Designing a minibinder against a MIP18 family-like domain-containing protein

The target is a MIP18 family-like domain-containing protein from the TACK group of archaea.

Target sequence: MSQQTKIDKEEIKKRVIEEVLKKVSDPEIPISVWDLGLVYDVDVTDDGVVKIKMTLTSPACPAGGQILWQIVNMAKQIPGVKDVDIDLTFDPPWTPFKMKEEGRKKYKELFGYDIVEEYKAKYGSEEGYLRAMGYID

Starting minibinder sequence: MEVRLRGPLSGRQLRAMFLSFLPFFKEVLKKNDDDDDDDDDDDDIEELREFFREILKVFEKKLSKEDAEELRALYDEVEQ

The two are predicted to dock like this:
């Protein structure tokens, strides 16, 4: 039976972030996609379509399909969600500078150093890194 | 469900990305063949097939004819 009642888009968005995006991890960097800063935007339409704009740590991420499927499947289980649309983008590409504070702390715990400070020392900034790698002029 | 793929990706990167997705799809289909007591599997499998068809459609649009034909053949093998 189709429900045509007005949904609480902000509550759905909150649950997508807390119950899905903070729970699905990259197995190579076992930190959630949210804390890694892989999620660029989350929106919910009036009719309950969740729209997620996101990236992966690289285009060749071997778990990319599994990550995307987990997100779709888990988000569809949230009451009020009719469907899930994915906008997978590598523009801009992911960099360690995009990690949330919590992700950056977890990265340091896992790998023993602060990758953002290392990149700052070498490239100055995210923009400096992107220029050095040829992503921007 | 709608899937979009954006960004400056080479054909080699696109092919590698699709190939990274394919073992996951195969593994789920293989496990379903071995399990004969779970009725929910048929609905989940159809949703996974729809998801993978959307992925394939996006990648075919961005690849050369030769690479797209190769990926379609690999996809067809998984569906059989």
């Amino acid at each position: 039976m189709s429900q045509q009642t007005k949904i609480d888009k902000e509550e759905i968005k909150k649950r997508v972030i807390e119950e899905v995006l903070k729970k699905v991890s990259d197995p190579e960097i076992p930190i959630s996609v949210w804390d890694l800063g892989l999620v660029y935007d989350v929106d919910v339409t009036d009719d309950g379509v969740v729209k997620i704009k996101m990236t992966l740590t690289s285009p060749a991420c071997p778990a990319g399909g599994q990550i995307l499927w987990q997100i779709v499947n888990m988000a569809k289980q949230i009451p009020g969600v009719k469907d899930v649309d994915i906008d997978l983008t590598f523009d801009p590409p992911w960099t360690p500078f995009k990690m949330k504070e919590e992700g950056r702390k977890k990265y340091k715990e896992l790998f023993g150093y602060d990758i953002v400070e290392e990149y700052k020392a070498k490239y100055g900034s995210e923009e400096g890194y992107l220029r050095a790698m040829g992503y921007i002029d | 469900m709608e899937v979009r793929l954006r960004g400056p990706l080479s054909g080699r990167q696109l092919r590698a990305m699709f190939l990274s997705f394919l073992p996951f799809f195969k593994e789920v289909l293989k496990k379903n063949d071995d399990d004969d007591d779970d009725d929910d599997d048929d609905d989940d499998i159809e949703e996974l097939r729809e998801f993978f068809r959307e992925i394939l459609k996006v990648f075919e649009k961005k690849l050369s004819k030769e690479d797209a034909e190769e990926l379609r053949a690999l996809y067809d093998e998984v569906e059989q």

Every structure and binding outcome described here was computed, and none was measured in an experiment.

The first design combined M1P and E60Q, and it was predicted to bind the target about as tightly as the starting sequence. Binder M1 had made a backbone hydrogen bond to target D83, whereas proline only grazed target V72, D83, V84 and D85. Binder position 60, in helix 2, had no lasting contact with either side chain. That terminal hydrogen bond seemed dispensable, and the starting sequence remained the running best.

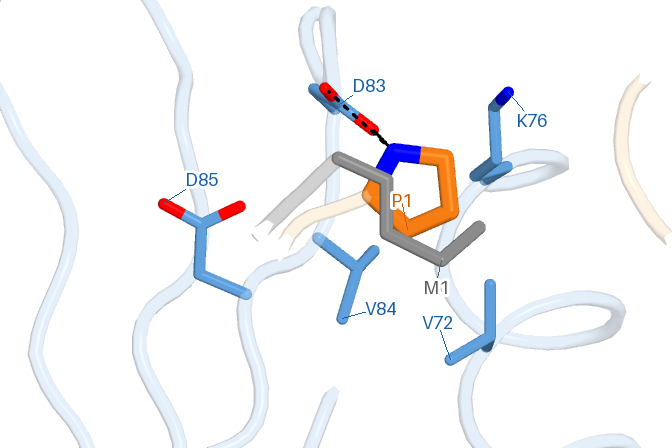
M1P beside target V72, K76, D83, V84 and D85, with the old side chain in gray, the new one in orange and target residues in blue. These views use one predicted model apiece and draw its polar contacts as dashes; the text counts only contacts that most of the models share.

With E47D and A73R, predicted binding improved relative to the running best. In binder helix 2, E47 had rested against target W69. The shorter aspartate kept that contact and added a salt bridge to target K76, while binder R4 began packing against target D87. Binder position 73, in helix 3, made no steady contact before or after. The new charge pair was the likeliest explanation, though it was not tested separately. Both substitutions were carried forward.

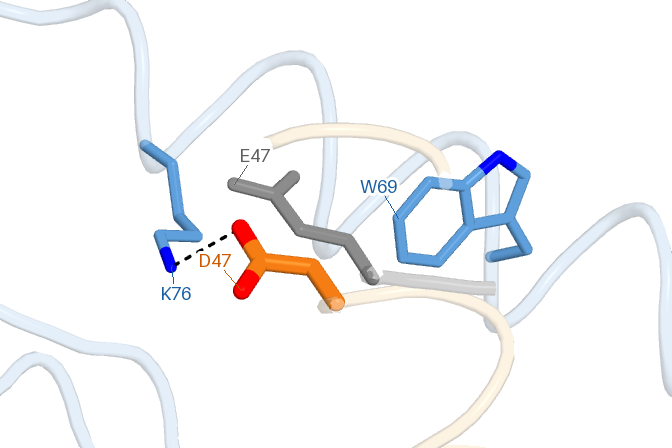
E47D with target W69 and K76.

With S20R and F21M in helix 1, computed binding came out stronger than for the running best. Binder S20 had hydrogen-bonded to the backbone of target C61 and touched P62. Arginine bonded to the backbone of target A60 instead and lay against both A60 and P62. Binder F21 had covered target G64, G65 and L68, while methionine touched only G65. Arginine's long reach and hydrogen-bond donors may have suited this loop, but either substitution could have driven the gain. Both were kept.

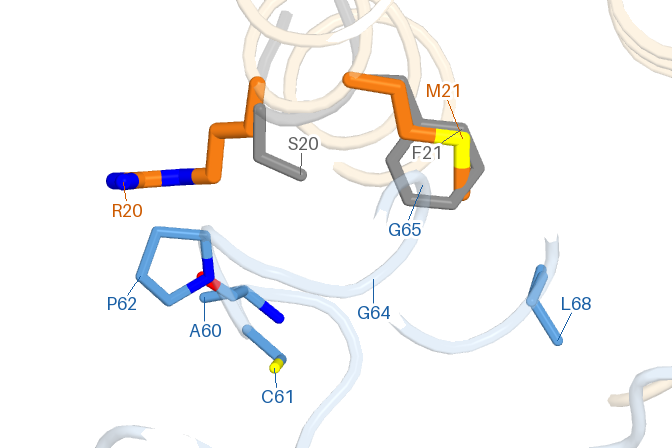
S20R and F21M with target A60, C61, P62, G64, G65 and L68.

The calculations indicated that D44L and V58A, both in helix 2, strongly favored complex formation. Binder D44 had only brushed target W69 and N73, whereas leucine packed against W69. Binder position 58 had no steady contact in either form, and binder E2 stopped packing against target D85. Replacing a carboxylate with a hydrocarbon beside the tryptophan ring plausibly accounted for much of the gain, although V58A could have acted through the fold. This design became the running best.

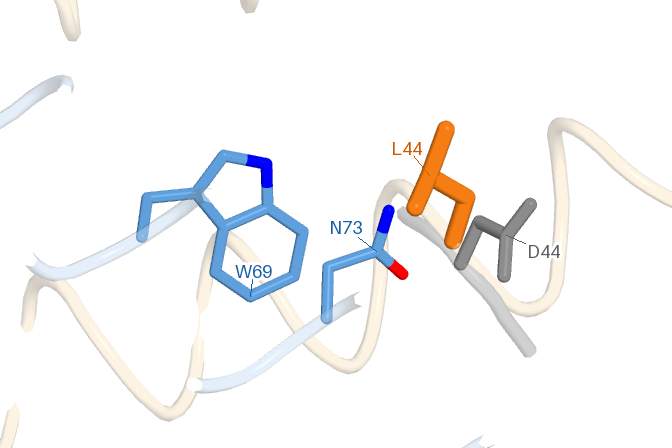
D44L with target W69 and N73.

R6L and M17N, compared with the running best, produced much looser predicted binding. In the binder's strand, R6 had formed a salt bridge with target D87, packed against D87 and T89, and made backbone hydrogen bonds to L88 and F90. Binder M17, in helix 1, had nestled against target P59, L88 and F90. The variant could not be placed reliably on the target, so its contacts were unknown. Losing the charge or putting a polar amide against that nonpolar patch could each have hurt. The pair was dropped.

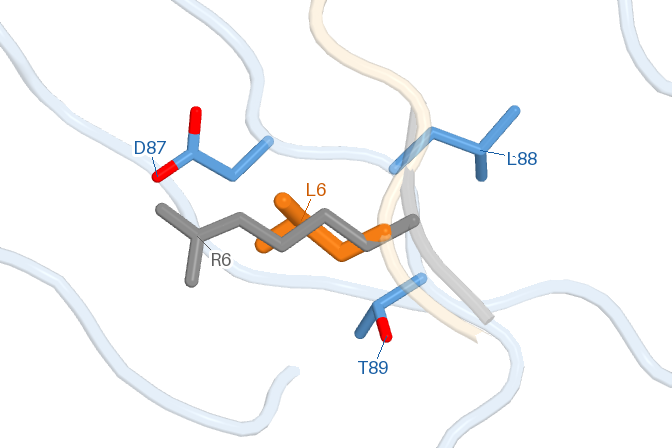
R6L with target D87, L88 and T89.

The variant carrying M1Y and L9A was expected to bind far less tightly than the running best. Binder M1 had touched target V72 and hydrogen-bonded through the backbone to D83, while binder L9, in the loop after the strand, had packed against target P59 and F90. Again, no trustworthy bound structure emerged. Since position 1 had tolerated proline, trimming L9 was the more obvious suspect, though tyrosine's bulk could not be excluded. Neither substitution was kept.

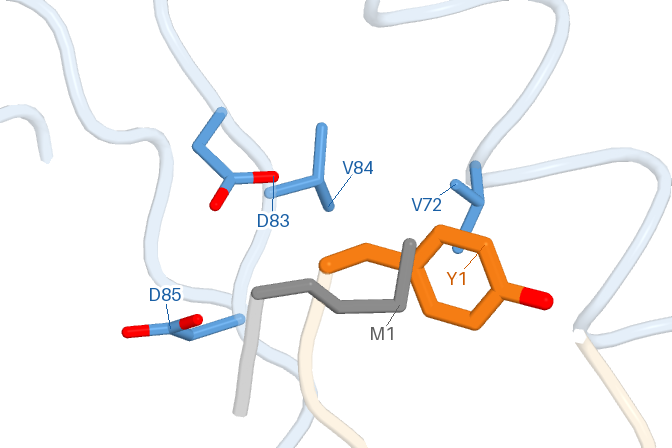
M1Y with target V72, D83, V84 and D85.

For E2K and L5F, both in the strand, predicted binding deteriorated sharply. Binder E2 had sat close to the like charge of target D85. Lysine removed that pairing, packed against D85 and preserved the backbone hydrogen bonds to target D85 and I86. Binder L5 had touched target L88 and F90, but phenylalanine reached only L88. The charge swap looked harmless, which suggested that the rigid ring fitted poorly at position 5. The running best stayed as it was.

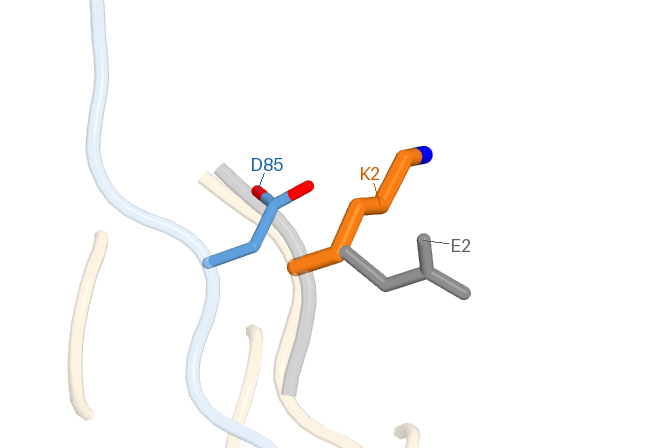
E2K with target D85.

With M17S and D47E, modelled binding came out much weaker than for the running best. Serine at binder position 17 hydrogen-bonded to the backbone of target P59 but gave up methionine's packing against P59, L88 and F90. Glutamate at binder position 47 still touched target W69 but lost the salt bridge to K76. Binder E50 also ceased to lie near target D83, a like charge. Neither that relief nor the new hydrogen bond apparently made up for the losses, and the pair was discarded.

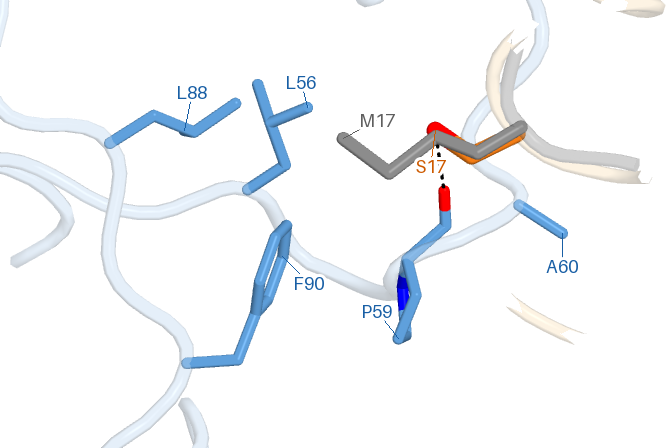
M17S with target L56, P59, A60, L88 and F90.

The calculations indicated that M17V and F51M strongly disfavored complex formation. Valine at binder position 17 reached target P59 but no longer L88 or F90. In helix 2, binder F51 had packed against target L68, W69 and V72, and methionine missed V72. Binder M21 picked up target G64. Both replacements were hydrophobic, so the result suggested that reach and shape mattered as well as nonpolar character. Neither was carried forward.

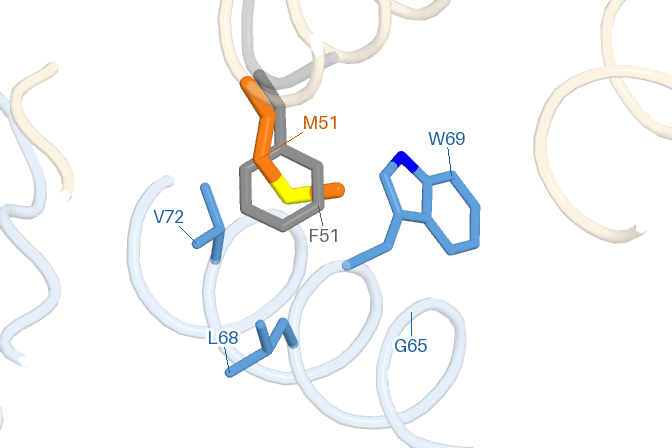
F51M with target G65, L68, W69 and V72.

F24M and F51Y produced far looser predicted binding than the running best. Binder F24, in helix 1, had lain across target G65, Q66 and W69, and binder F51 had met the same target helix at L68, W69 and V72. The model found no convincing placement for this variant. Methionine lacks a flat ring to lay over a glycine, and tyrosine may have pushed a hydroxyl into a nonpolar site, but the two effects could not be separated. Both phenylalanines stayed.

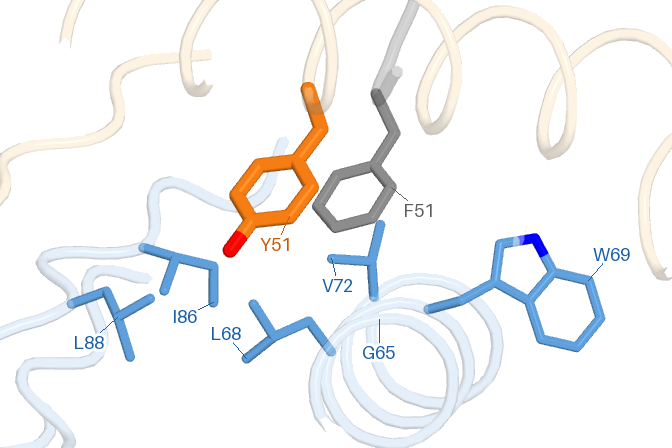
F51Y with target G65, L68, W69, V72, I86 and L88.

The variant with Q13K and R20Y in helix 1 was predicted to bind much less tightly than the running best. Binder position 13 had no persistent contact as glutamine or lysine. Tyrosine at binder position 20 kept the packing against target A60 and P62 but lost arginine's hydrogen bond to the A60 backbone. That pointed to a role for hydrogen bonding to this loop, although an indirect effect of Q13K remained possible. The pair was set aside.

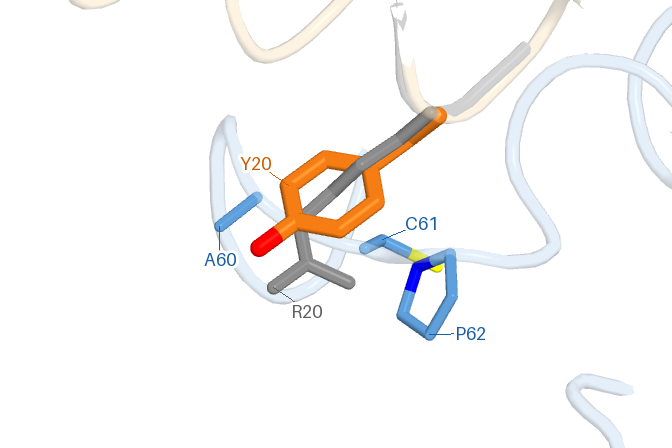
R20Y with target A60, C61 and P62.

For D47L and F51L, computed binding deteriorated greatly. Binder L47 packed against target L68 and V72, abandoning W69 and the K76 salt bridge, while binder L51 only skimmed target L68 and L88. Elsewhere, binder R4, M17 and L48 lost their packing against target D87, L88 and W69, respectively. Binder D43 took over the salt bridge to target K76, and binder Q13 reached target P59. Such scattered changes suggested that the binder had shifted and lost much of its hold on the target helix. The running best was retained.

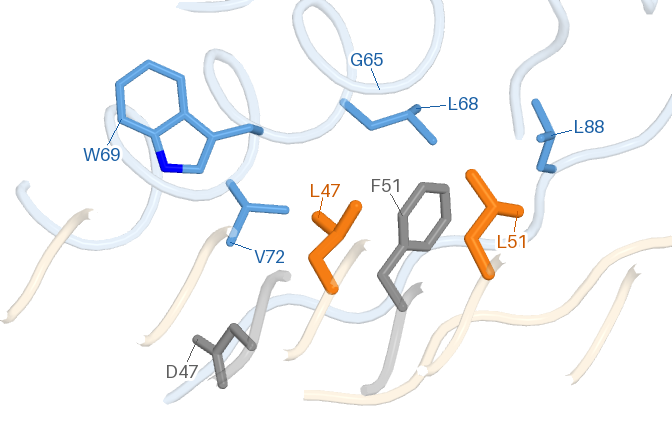
D47L and F51L with target G65, L68, W69, V72 and L88, the old binder laid onto the new pose.

With P23A and V28Q in helix 1, predicted binding came out stronger than for the running best. Neither position had a steady target contact before or after. Nearby, binder R20 now hydrogen-bonded to the backbone of target P59 and binder M21 gained target G64, while binder M17 lost target L88. These shifts did not clearly explain the gain. Proline disrupts helical hydrogen bonding, so replacing it may have helped the helix settle. Both substitutions entered the running best.

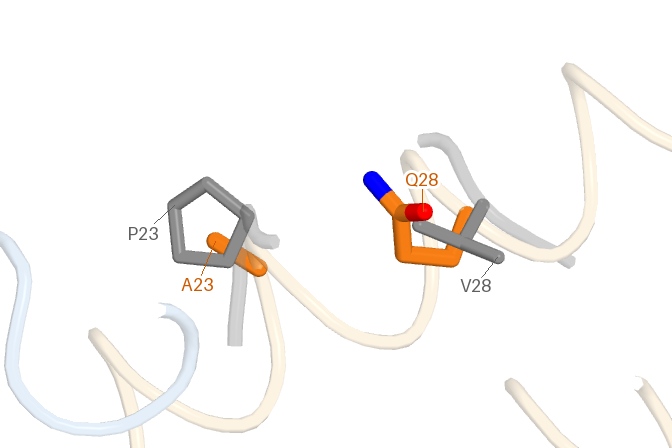
P23A and V28Q, with no target residue close enough to be drawn.

The calculations indicated that E2K and L5V were roughly neutral toward complex formation. Binder K2 again packed against target D85 and kept its backbone hydrogen bonds. Binder V5 lost target F90 and only grazed L88, while binder M1 gained target V72. This made phenylalanine's bulk a better explanation for the earlier L5F result than the missing F90 contact, though the surrounding sequence had changed in between. The pair was not adopted.

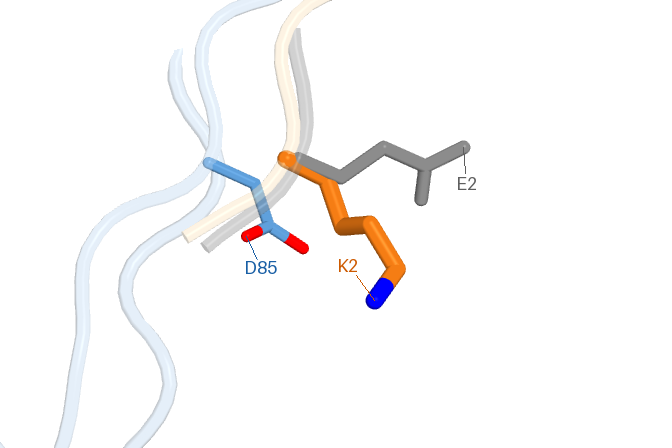
E2K with target D85.

E2K and R6E produced predicted binding about equivalent to the running best. Binder K2 behaved as before. Binder E6 traded arginine's salt bridge with target D87 for a like-charge pairing, but escaped arginine's own like-charge pairing with target K53. It kept the packing against target T89 and the backbone bonds to L88 and F90. Binder M1 gained target V72, and binder L5 lost target F90. The strand seemed to depend more on backbone pairing than on charge, which cast suspicion on M17N in the earlier R6L design. The running best was unchanged.

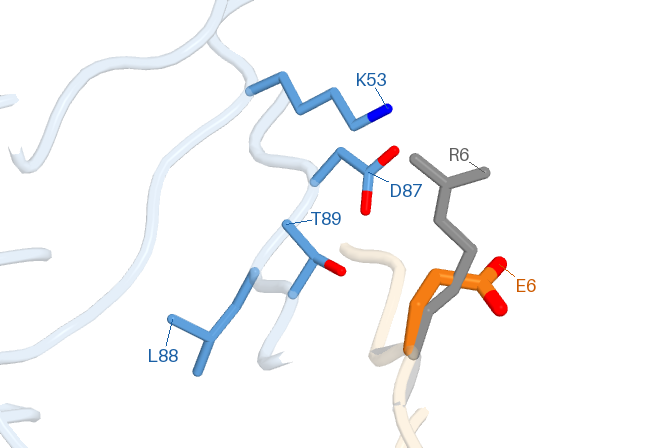
R6E with target K53, D87, L88 and T89.

The variant carrying R4E and L5F was predicted to bind less tightly than the running best. Binder E4 kept its backbone hydrogen bonds to target I86 and L88 but lost arginine's packing against D87, and binder F5 again touched target L88 without F90. Binder D47 lost its salt bridge to target K76, binder E50 no longer lay near target D83, and binder M1 gained target V72. The decline fitted a poor match for phenylalanine at position 5, though R4E may have contributed. Neither was kept.

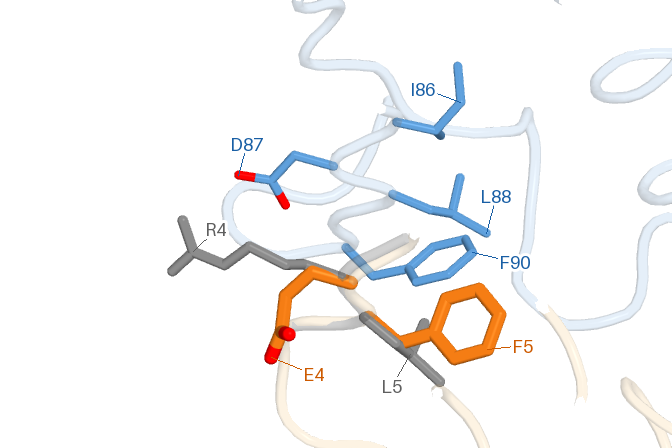
R4E and L5F with target I86, D87, L88 and F90.

The best design overall therefore carried S20R, F21M, P23A, V28Q, D44L, E47D, V58A and A73R. It had a confidently modelled interface and was predicted to bind far better than the starting sequence.

Final sequence: MEVRLRGPLSGRQLRAMFLRMLAFFKEQLKKNDDDDDDDDDDDLIEDLREFFREILKAFEKKLSKEDAEELRRLYDEVEQ

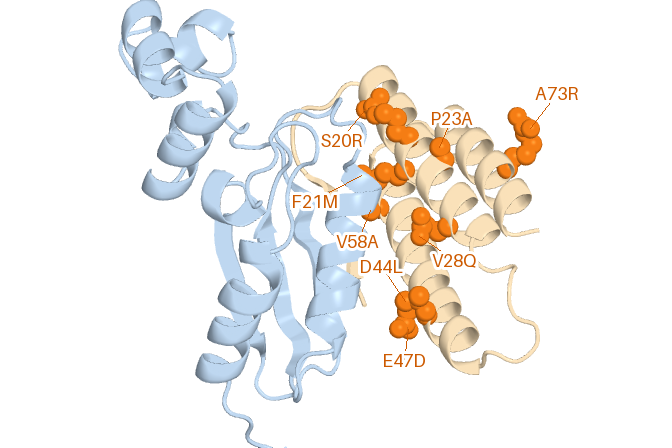
The whole final complex, with the target in pale blue, the binder in pale orange and side chains that differ from the start as orange spheres.

Because substitutions came in pairs, the preferences of individual positions remain inferences. The predictions favored a binder strand pairing its backbone with the target stretch from D83 to F90, through binder positions 2, 4 and 6. Charge reversals at 2 and 6 were tolerated together, and position 5 accepted leucine or valine, whereas both designs with phenylalanine there fared worse.

Around target P59 and F90, the predictions favored long nonpolar side chains, namely binder L9 and M17. Binder R20 supplied packing and a hydrogen bond to the neighboring target loop, with binder M21 over target G64 and G65. Around target W69, they favored binder F24, L44, L48 and F51, bordered by binder D47 pairing with target K76, and helix 1 did better in the design without its proline. The changes to avoid, on these predictions, were shorter or polar residues at binder positions 9 and 17, tyrosine at 20, a return to aspartate at 44, and replacement of F24, D47 or F51.